# Designing a nanobody against a TPM domain-containing protein

The target was a TPM domain-containing protein from unclassified Candidatus Omnitrophota, possibly a single domain of it: MVKYLDKNSEAEVTAAIRRAEHKTSGEIRVHLRRKCKGDVFEAARKIFHKLRMHKTKHRNAVLIYVALDSRQFAVLGDRGIHEKVGDLFWKETRDKMKSLFSQARVKEAIVAGVMDAGEKLKYYFPTEKADKNELSDTITAD

The starting binder was a 112-residue nanobody: EVQLVESGGGLVQAGGSLRLSCVASGITLSNSYMAWYRQPPGNERDWVATIGVDYINYADSVKGRFTVSRDNAKNTLYLQMNSLEPEDTATYYCWDYRRDIWGQGTLVTVSS

The predicted pose of the binder on its target:
Amino acid sequence: MVKYLDKNSEAEVTAAIRRAEHKTSGEIRVHLRRKCKGDVFEAARKIFHKLRMHKTKHRNAVLIYVALDSRQFAVLGDRGIHEKVGDLFWKETRDKMKSLFSQARVKEAIVAGVMDAGEKLKYYFPTEKADKNELSDTITAD
Amino acid sequence: EVQLVESGGGLVQAGGSLRLSCVASGITLSNSYMAWYRQPPGNERDWVATIGVDYINYADSVKGRFTVSRDNAKNTLYLQMNSLEPEDTATYYCWDYRRDIWGQGTLVTVSS
Repeated sequence: MVKYLDKNSEAEVTAAIRRAEHKTSGEIRVHLRRKCKGDVFEAARKIFHKLRMHKTKHRNAVLIYVALDSRQFAVLGDRGIHEKVGDLFWKETRDKMKSLFSQARVKEAIVAGVMDAGEKLKYYFPTEKADKNELSDTITAD
Repeated sequence: EVQLVESGGGLVQAGGSLRLSCVASGITLSNSYMAWYRQPPGNERDWVATIGVDYINYADSVKGRFTVSRDNAKNTLYLQMNSLEPEDTATYYCWDYRRDIWGQGTLVTVSS
């Protein structure tokens, strides 16, 4: 059981990650924690590297980082994405998530972020033939 | 193609001020998430400050003394450093979140 999500919510997020990754060669991960001290982007960057997400062949992984009690989150894409896209690429994704978080709809916010990231990545990084079955941890927590 | 170039470092006495610049080419800074980091001699790179579209944050050690800003007309990120302490001695780097690129750094030495 992943911390901070009940079993049904965990299953919905996992299924959303698998659906989103089916559309793209990019890898999407969710990291949950209770609190974020300091800067949310620096915290997300540290987790991104700890999870070795910068080690994908296309540098196109995306981390959705959520600090539940601090009420902060970040969407962090790798260099391969940002070399192809404009400055405001993730703004719409963050706005959707922020709206749902403000309604205390935590699981829905995470699912929306995951699905929106998948759709955005699909355009630039479409699925490669024989791409993976994701069996590893898609949600992490500390 | 995309480059970040820091400048404005130097030797300054404790209590003094410096303003660092990071000039970007090949990207537009007006809507980018950018950060300042510093690497004290013999140590790892430490986060200093982040600036984004509607976001500014500082490390606790510099809060109240350092101010990050940008000038969109000059495509330049700034770090205003006031009330400098010897512990602020480091090579300062700007970093672009979107491209995951670093400048070459500018050395700040704060003498006691």

Residues are numbered sequentially along each chain, not by an antibody convention. All structures were computed, and each mutation's effect was inferred from the predicted interface rather than measured.

One side of the target site comprised D39 and a helix bearing V40, F41, E42 and R45. Strand residues L76 and G77 led toward the other side, around H82, D87 and L88. At the start, the binder's framework residues Y37 and W47 met E42 and D39, while T50 and Y55 in CDR2 hydrogen-bonded to D39. In CDR1, N31 lay against D87 and L88, and Y33 against F41. In CDR3, W95 rested on R45, Y97 on L76, and R98 formed a salt bridge with D87.

Trial 1. S32G gave a better predicted binder. In CDR1, S32 had only grazed the target's D87, whereas G32 hydrogen-bonded to it through the backbone, as binder residues S30 and N31 now did too. Glycine's flexibility probably let the loop settle around the carboxylate. This design became the current lead.

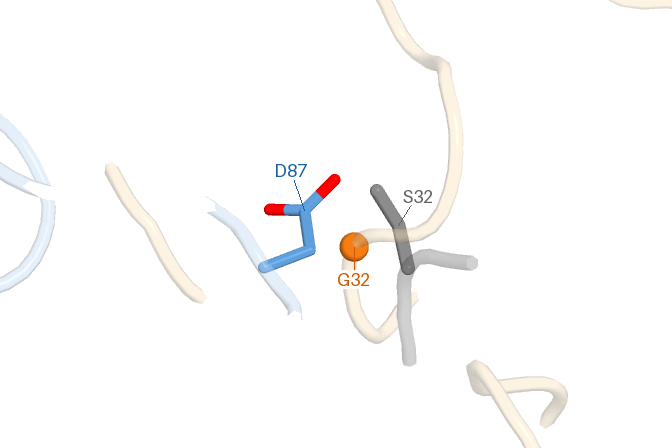
S32G beside the target's D87, with the old side chain gray, the new one orange and target residues blue. Here and below, any dashes link polar atoms that lie close in one sampled model; a bond that most other predictions lack is treated as absent in the text.

Trial 2. S30G/G32S/R98W was computed to be unfavorable. The mutations altered residues that had held the target's D87 by hydrogen bonds (S30, G32) and a salt bridge (R98). No reliable binding mode emerged, perhaps because so much polar support was disturbed at once.

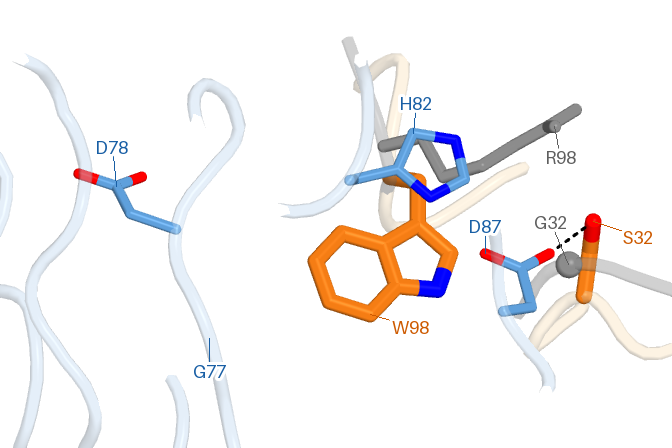
R98W and G32S with target residues G77, D78, H82 and D87.

Trial 3. With S30T/Y33N/Y55G, the modelled interface deteriorated sharply, leaving the binder's placement uncertain. Y33 had covered the target's F41, and Y55 had lain across D39 and V40. Removing both rings plausibly cost more than the conservative change at position 30.

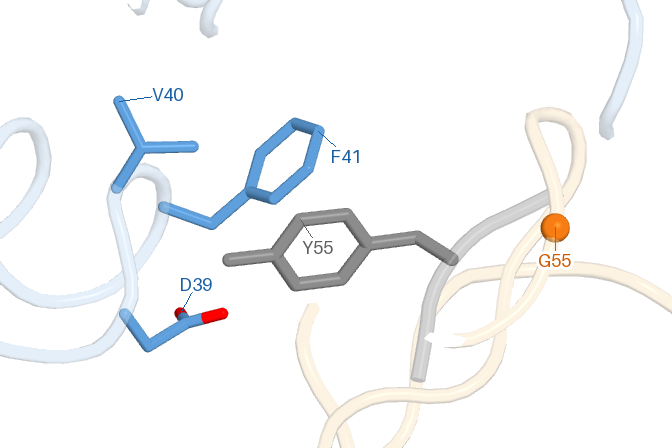
Y55G with target residues D39, V40 and F41.

Trial 4. V53I/D100Q made a much better predicted binder. V53 had brushed the target's L88, and I53 made no consistent contact. Q100 lightly touched F48, R59 and G77 to R79, where D100 had skimmed H49 and R59. Dropping a negative charge near the target's D78 may have helped, although neither mutation was tested alone. Elsewhere, the binder's Y33 gained packing on R94, Y37 on R45 and T50 on F41, while S30 and N31 lost their bonds to D87. Both mutations joined S32G in the current lead.

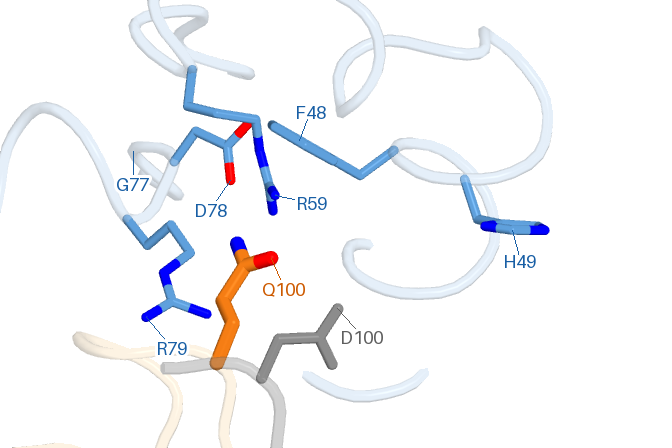
D100Q among target residues F48, H49, R59, G77, D78 and R79.

Trial 5. Y33V/Y55M/Y97L was computed to be strongly unfavorable. In the current lead, all three tyrosines lay against the target's F41, with Y97 now also meeting R45. The variant could not be placed with confidence, suggesting that aliphatic side chains were poor substitutes for this aromatic cluster.

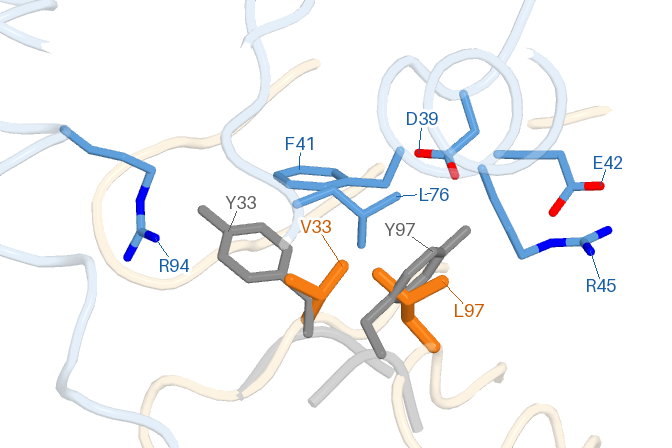
Y97L and Y33V with target residues D39, F41, E42, R45, L76 and R94.

Trial 6. Y55G/R98I yielded a far poorer predicted binder. G55 lost the tyrosine's hold on the target's D39, V40 and F41, while I98 still met H82 but could not pair with D87. The binder's R99 took over that salt bridge, so the gap at position 55 may have been the greater cost.

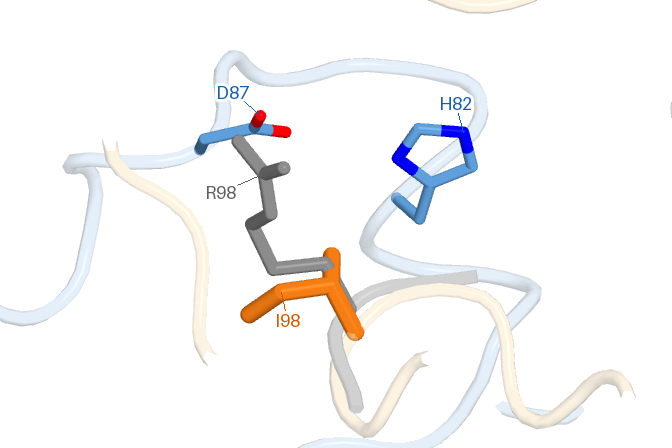
R98I with target residues H82 and D87.

Trial 7. After I27S/Y33W/Y55W, the modelled interface deteriorated greatly, and no dependable arrangement was found. I27 had scarcely reached the target's D87, so the tryptophans were the likelier cause. They remained aromatic but added bulk around F41 and lacked the hydroxyl that Y55 could offer D39.

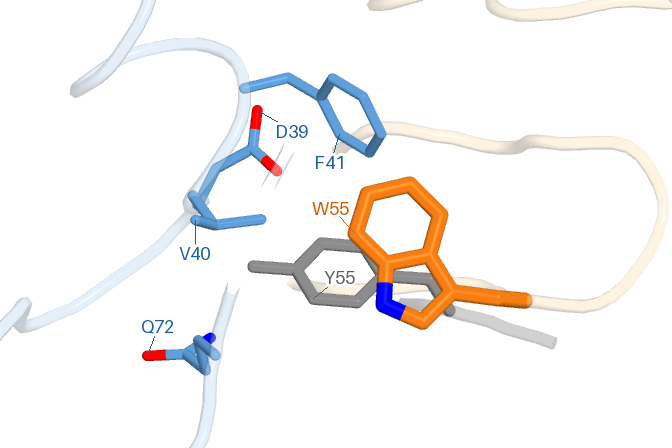
Y55W with target residues D39, V40, F41 and Q72.

Trial 8. Y97L alone was computed to be highly unfavorable. Y97 had packed against the target's F41 and R45 and hydrogen-bonded to the backbone of F41 and E42; leucine kept only the F41 packing. The binder's Y33 also lost R94, T50 lost F41, and N57 lost its bond to D39. A broad ring here apparently helped seat the surrounding interface.

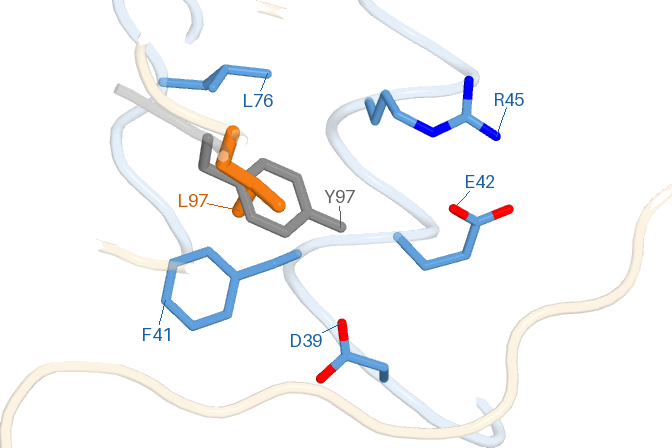
Y97L with target residues D39, F41, E42, R45 and L76.

Trial 9. R98K produced a much poorer predicted binder, with no trustworthy docking. Arginine had rested on the target's H82 while pairing with D87. Lysine kept the charge but not the flat guanidinium group, so charge alone was evidently insufficient. The contacts did not explain so large a loss.

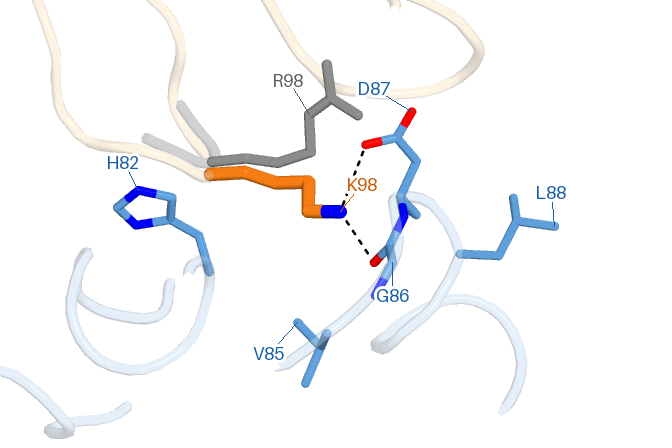
R98K with target residues H82, V85, G86, D87 and L88.

Trial 10. T50L/Y55W caused the modelled interface to deteriorate severely. Both original CDR2 residues had hydrogen-bonded to the target's D39 and packed on F41. The binder adopted a different orientation, with L50 on G86 and W55 on D78, R79 and H82. Larger side chains without hydroxyls probably fitted badly around D39.

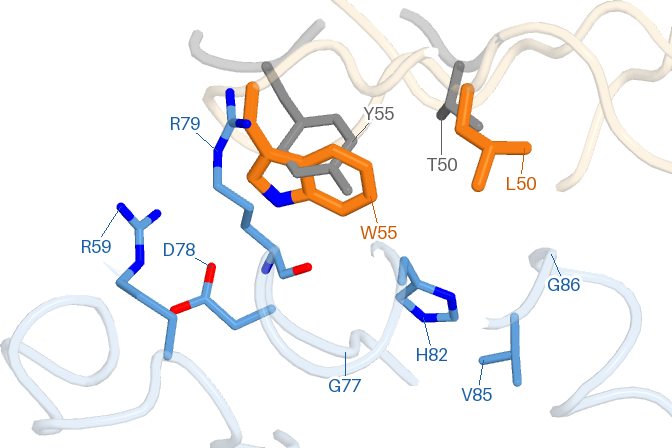
Y55W and T50L with target residues R59, G77, D78, R79, H82, V85 and G86, the old binder laid onto the new pose.

Trial 11. T50H/Q100L was a far poorer predicted binder and had no well-defined position on the target. Histidine may have crowded the spot T50 filled between the target's D39 and F41. Leucine, meanwhile, could not hydrogen-bond with the polar patch that Q100 had bordered around D78.

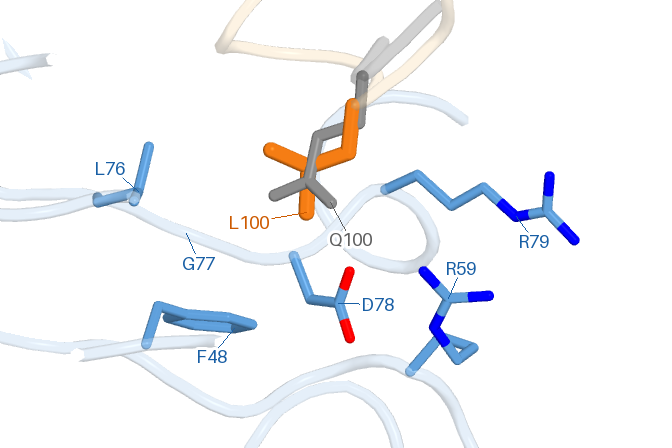
Q100L with target residues F48, R59, L76, G77, D78 and R79.

Trial 12. Y33T/Y97Q/Q100V was computed to be very unfavorable, and the complex was left unresolved. Polar side chains replaced the rings of Y33 and Y97 against the target's F41, while a nonpolar one replaced Q100 near D78. Either mismatch could have contributed.

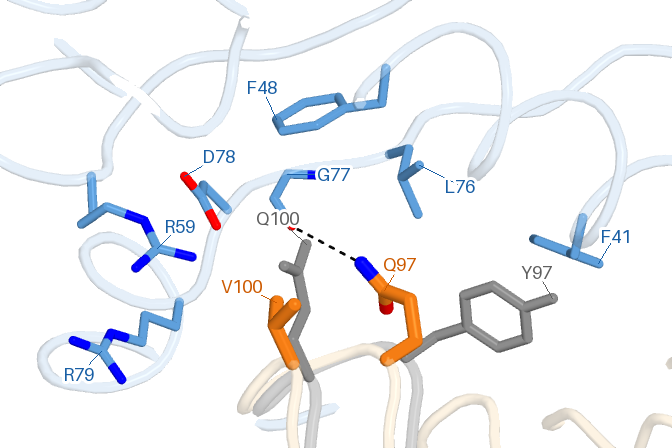
Y97Q and Q100V with target residues F41, F48, R59, L76, G77, D78 and R79.

Trial 13. With Y33R/Y97R, the modelled interface deteriorated drastically, and no credible fit remained. Besides sharing F41, Y33 had lain against the target's R94 and Y97 against its R45. Arginines there would be expected to face like charges while giving up aromatic packing.

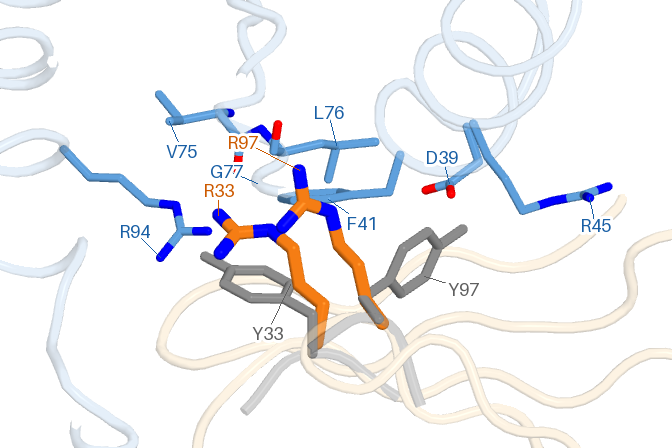
Y97R and Y33R with target residues D39, F41, R45, V75, L76, G77 and R94, the variant laid onto the earlier design's pose.

Trial 14. Y33H/Y97F gave a much poorer predicted binder. H33 stayed on the target's F41 but no longer reached R94. F97 gave up the tyrosine's hydrogen bonds to the target backbone, yet kept F41 and R45 and added L76. This trial could not separate the two effects.

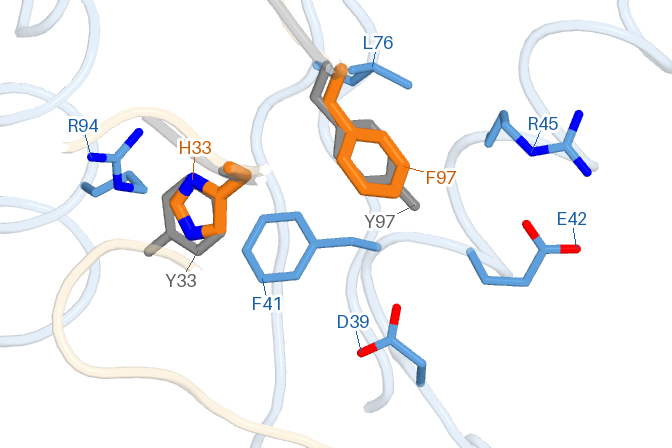
Y97F and Y33H with target residues D39, F41, E42, R45, L76 and R94.

Trial 15. T28E/Y33F was computed to be markedly unfavorable. F33 preserved the tyrosine's packing on the target's F41 and R94. In CDR1, T28 had only brushed D87, and E28 put a negative charge close to that aspartate. Repulsion was a plausible cause, though the missing hydroxyl at position 33 could also have mattered.

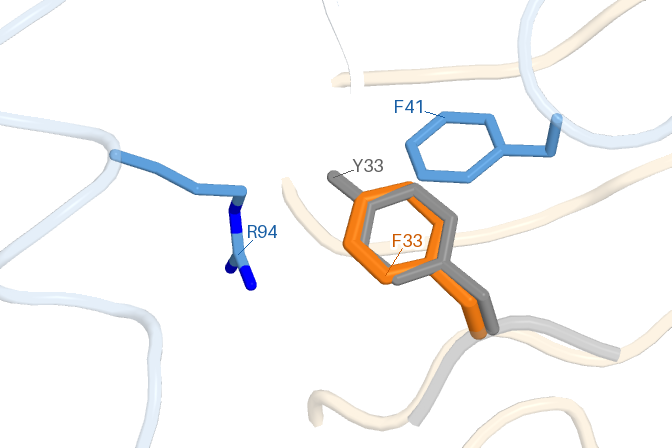
Y33F with target residues F41 and R94.

Trial 16. Following N57L/R99D, the modelled interface deteriorated substantially. N57 had hydrogen-bonded to the target's D39, and R99 had bonded to the H82 backbone while lying against H82 and E83. Leucine could not make the first bond, and aspartate would likely repel E83. The binder relocated, with L57 on the target's A16 and R19 and D99 making no lasting contact.

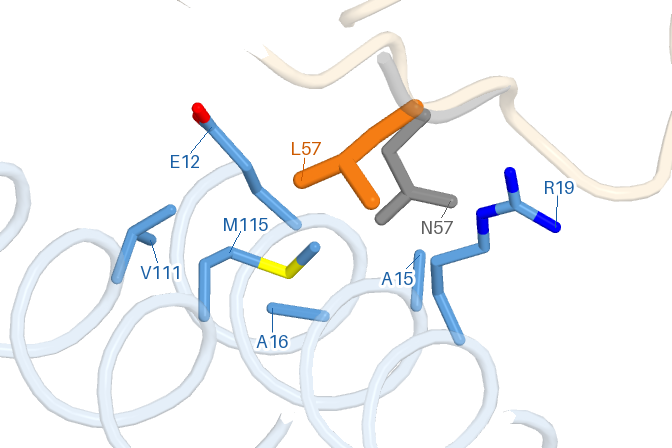
N57L with target residues E12, A15, A16, R19, V111 and M115, the old binder laid onto the new pose.

Trial 17. Y33N/Y55F resulted in a far poorer predicted binder whose placement was unreliable. N33 lacked the ring that had met the target's F41 and R94. F55 kept its ring but had no hydroxyl for D39, and either loss might have been responsible.

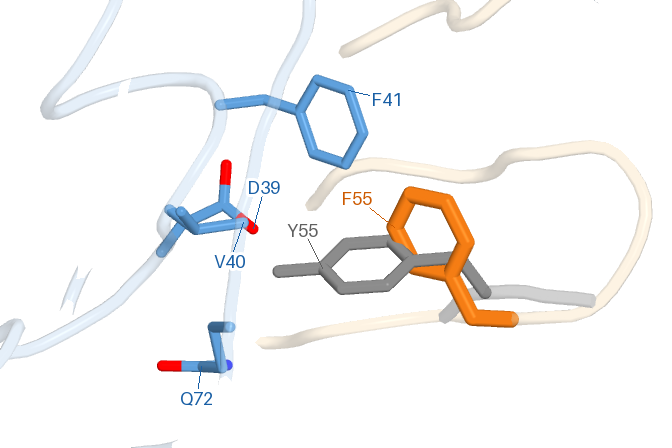
Y55F with target residues D39, V40, F41 and Q72, the variant laid onto the earlier design's pose.

Trial 18. With M34Q/Y97F/R98G, the modelled interface improved. Neither residue at position 34 engaged the target consistently. F97 again traded hydrogen bonds for packing that spanned the target's F41, R45 and L76. G98 surrendered the D87 salt bridge but bonded to H82 through its backbone, and Q100 gained a hydrogen bond to D78, although the binder's D96 now sat near the like-charged D87. Glycine may have let CDR3 settle closer, but no single mutation could be credited. The result suggested that Y33H had been the larger problem in trial 14. All three mutations were kept.

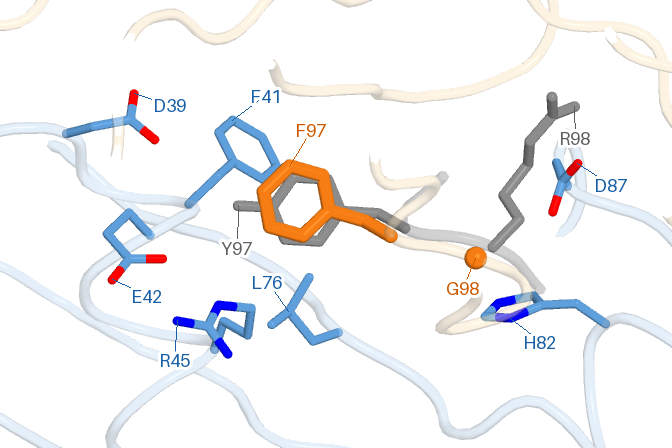
Y97F and R98G with target residues D39, F41, E42, R45, L76, H82 and D87.

The best design overall carried S32G/M34Q/V53I/Y97F/R98G/D100Q and was a far better predicted binder than the start, with a confidently modelled interface: EVQLVESGGGLVQAGGSLRLSCVASGITLSNGYQAWYRQPPGNERDWVATIGIDYINYADSVKGRFTVSRDNAKNTLYLQMNSLEPEDTATYYCWDFGRQIWGQGTLVTVSS

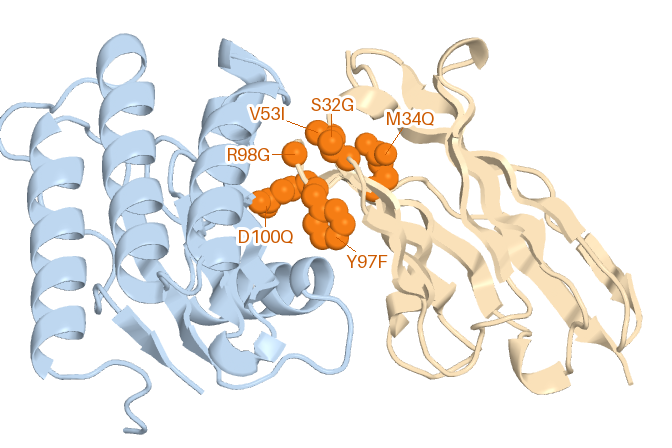
The final complex, with the target pale blue, the binder pale orange and side chains that differ from the start as orange spheres.

The predictions favored aromatic rings around the target's F41: tyrosine at binder positions 33 and 55, and phenylalanine or tyrosine at 97, which also met R45. They favored hydrogen-bonding side chains around D39, supplied by T50, Y55 and N57. Every design that replaced Y33, T50, Y55 or N57 fared worse, though always alongside other mutations. Y37, W47 and W95 supported this side of the site but were never varied.

Across the site, the predictions favored glycine at binder position 32, arginine at 99 against the target's H82 and E83, and neutral, polar glutamine at 100 beside D78. Position 98 accepted arginine or, with accompanying mutations, glycine, so its salt bridge appeared dispensable. The changes to avoid, on this computed evidence, were leucine at 97, lysine at 98 and, less certainly, extra bulk at 50 or 55, positive charges facing R45 and R94, and acidic side chains introduced near E83 or D87.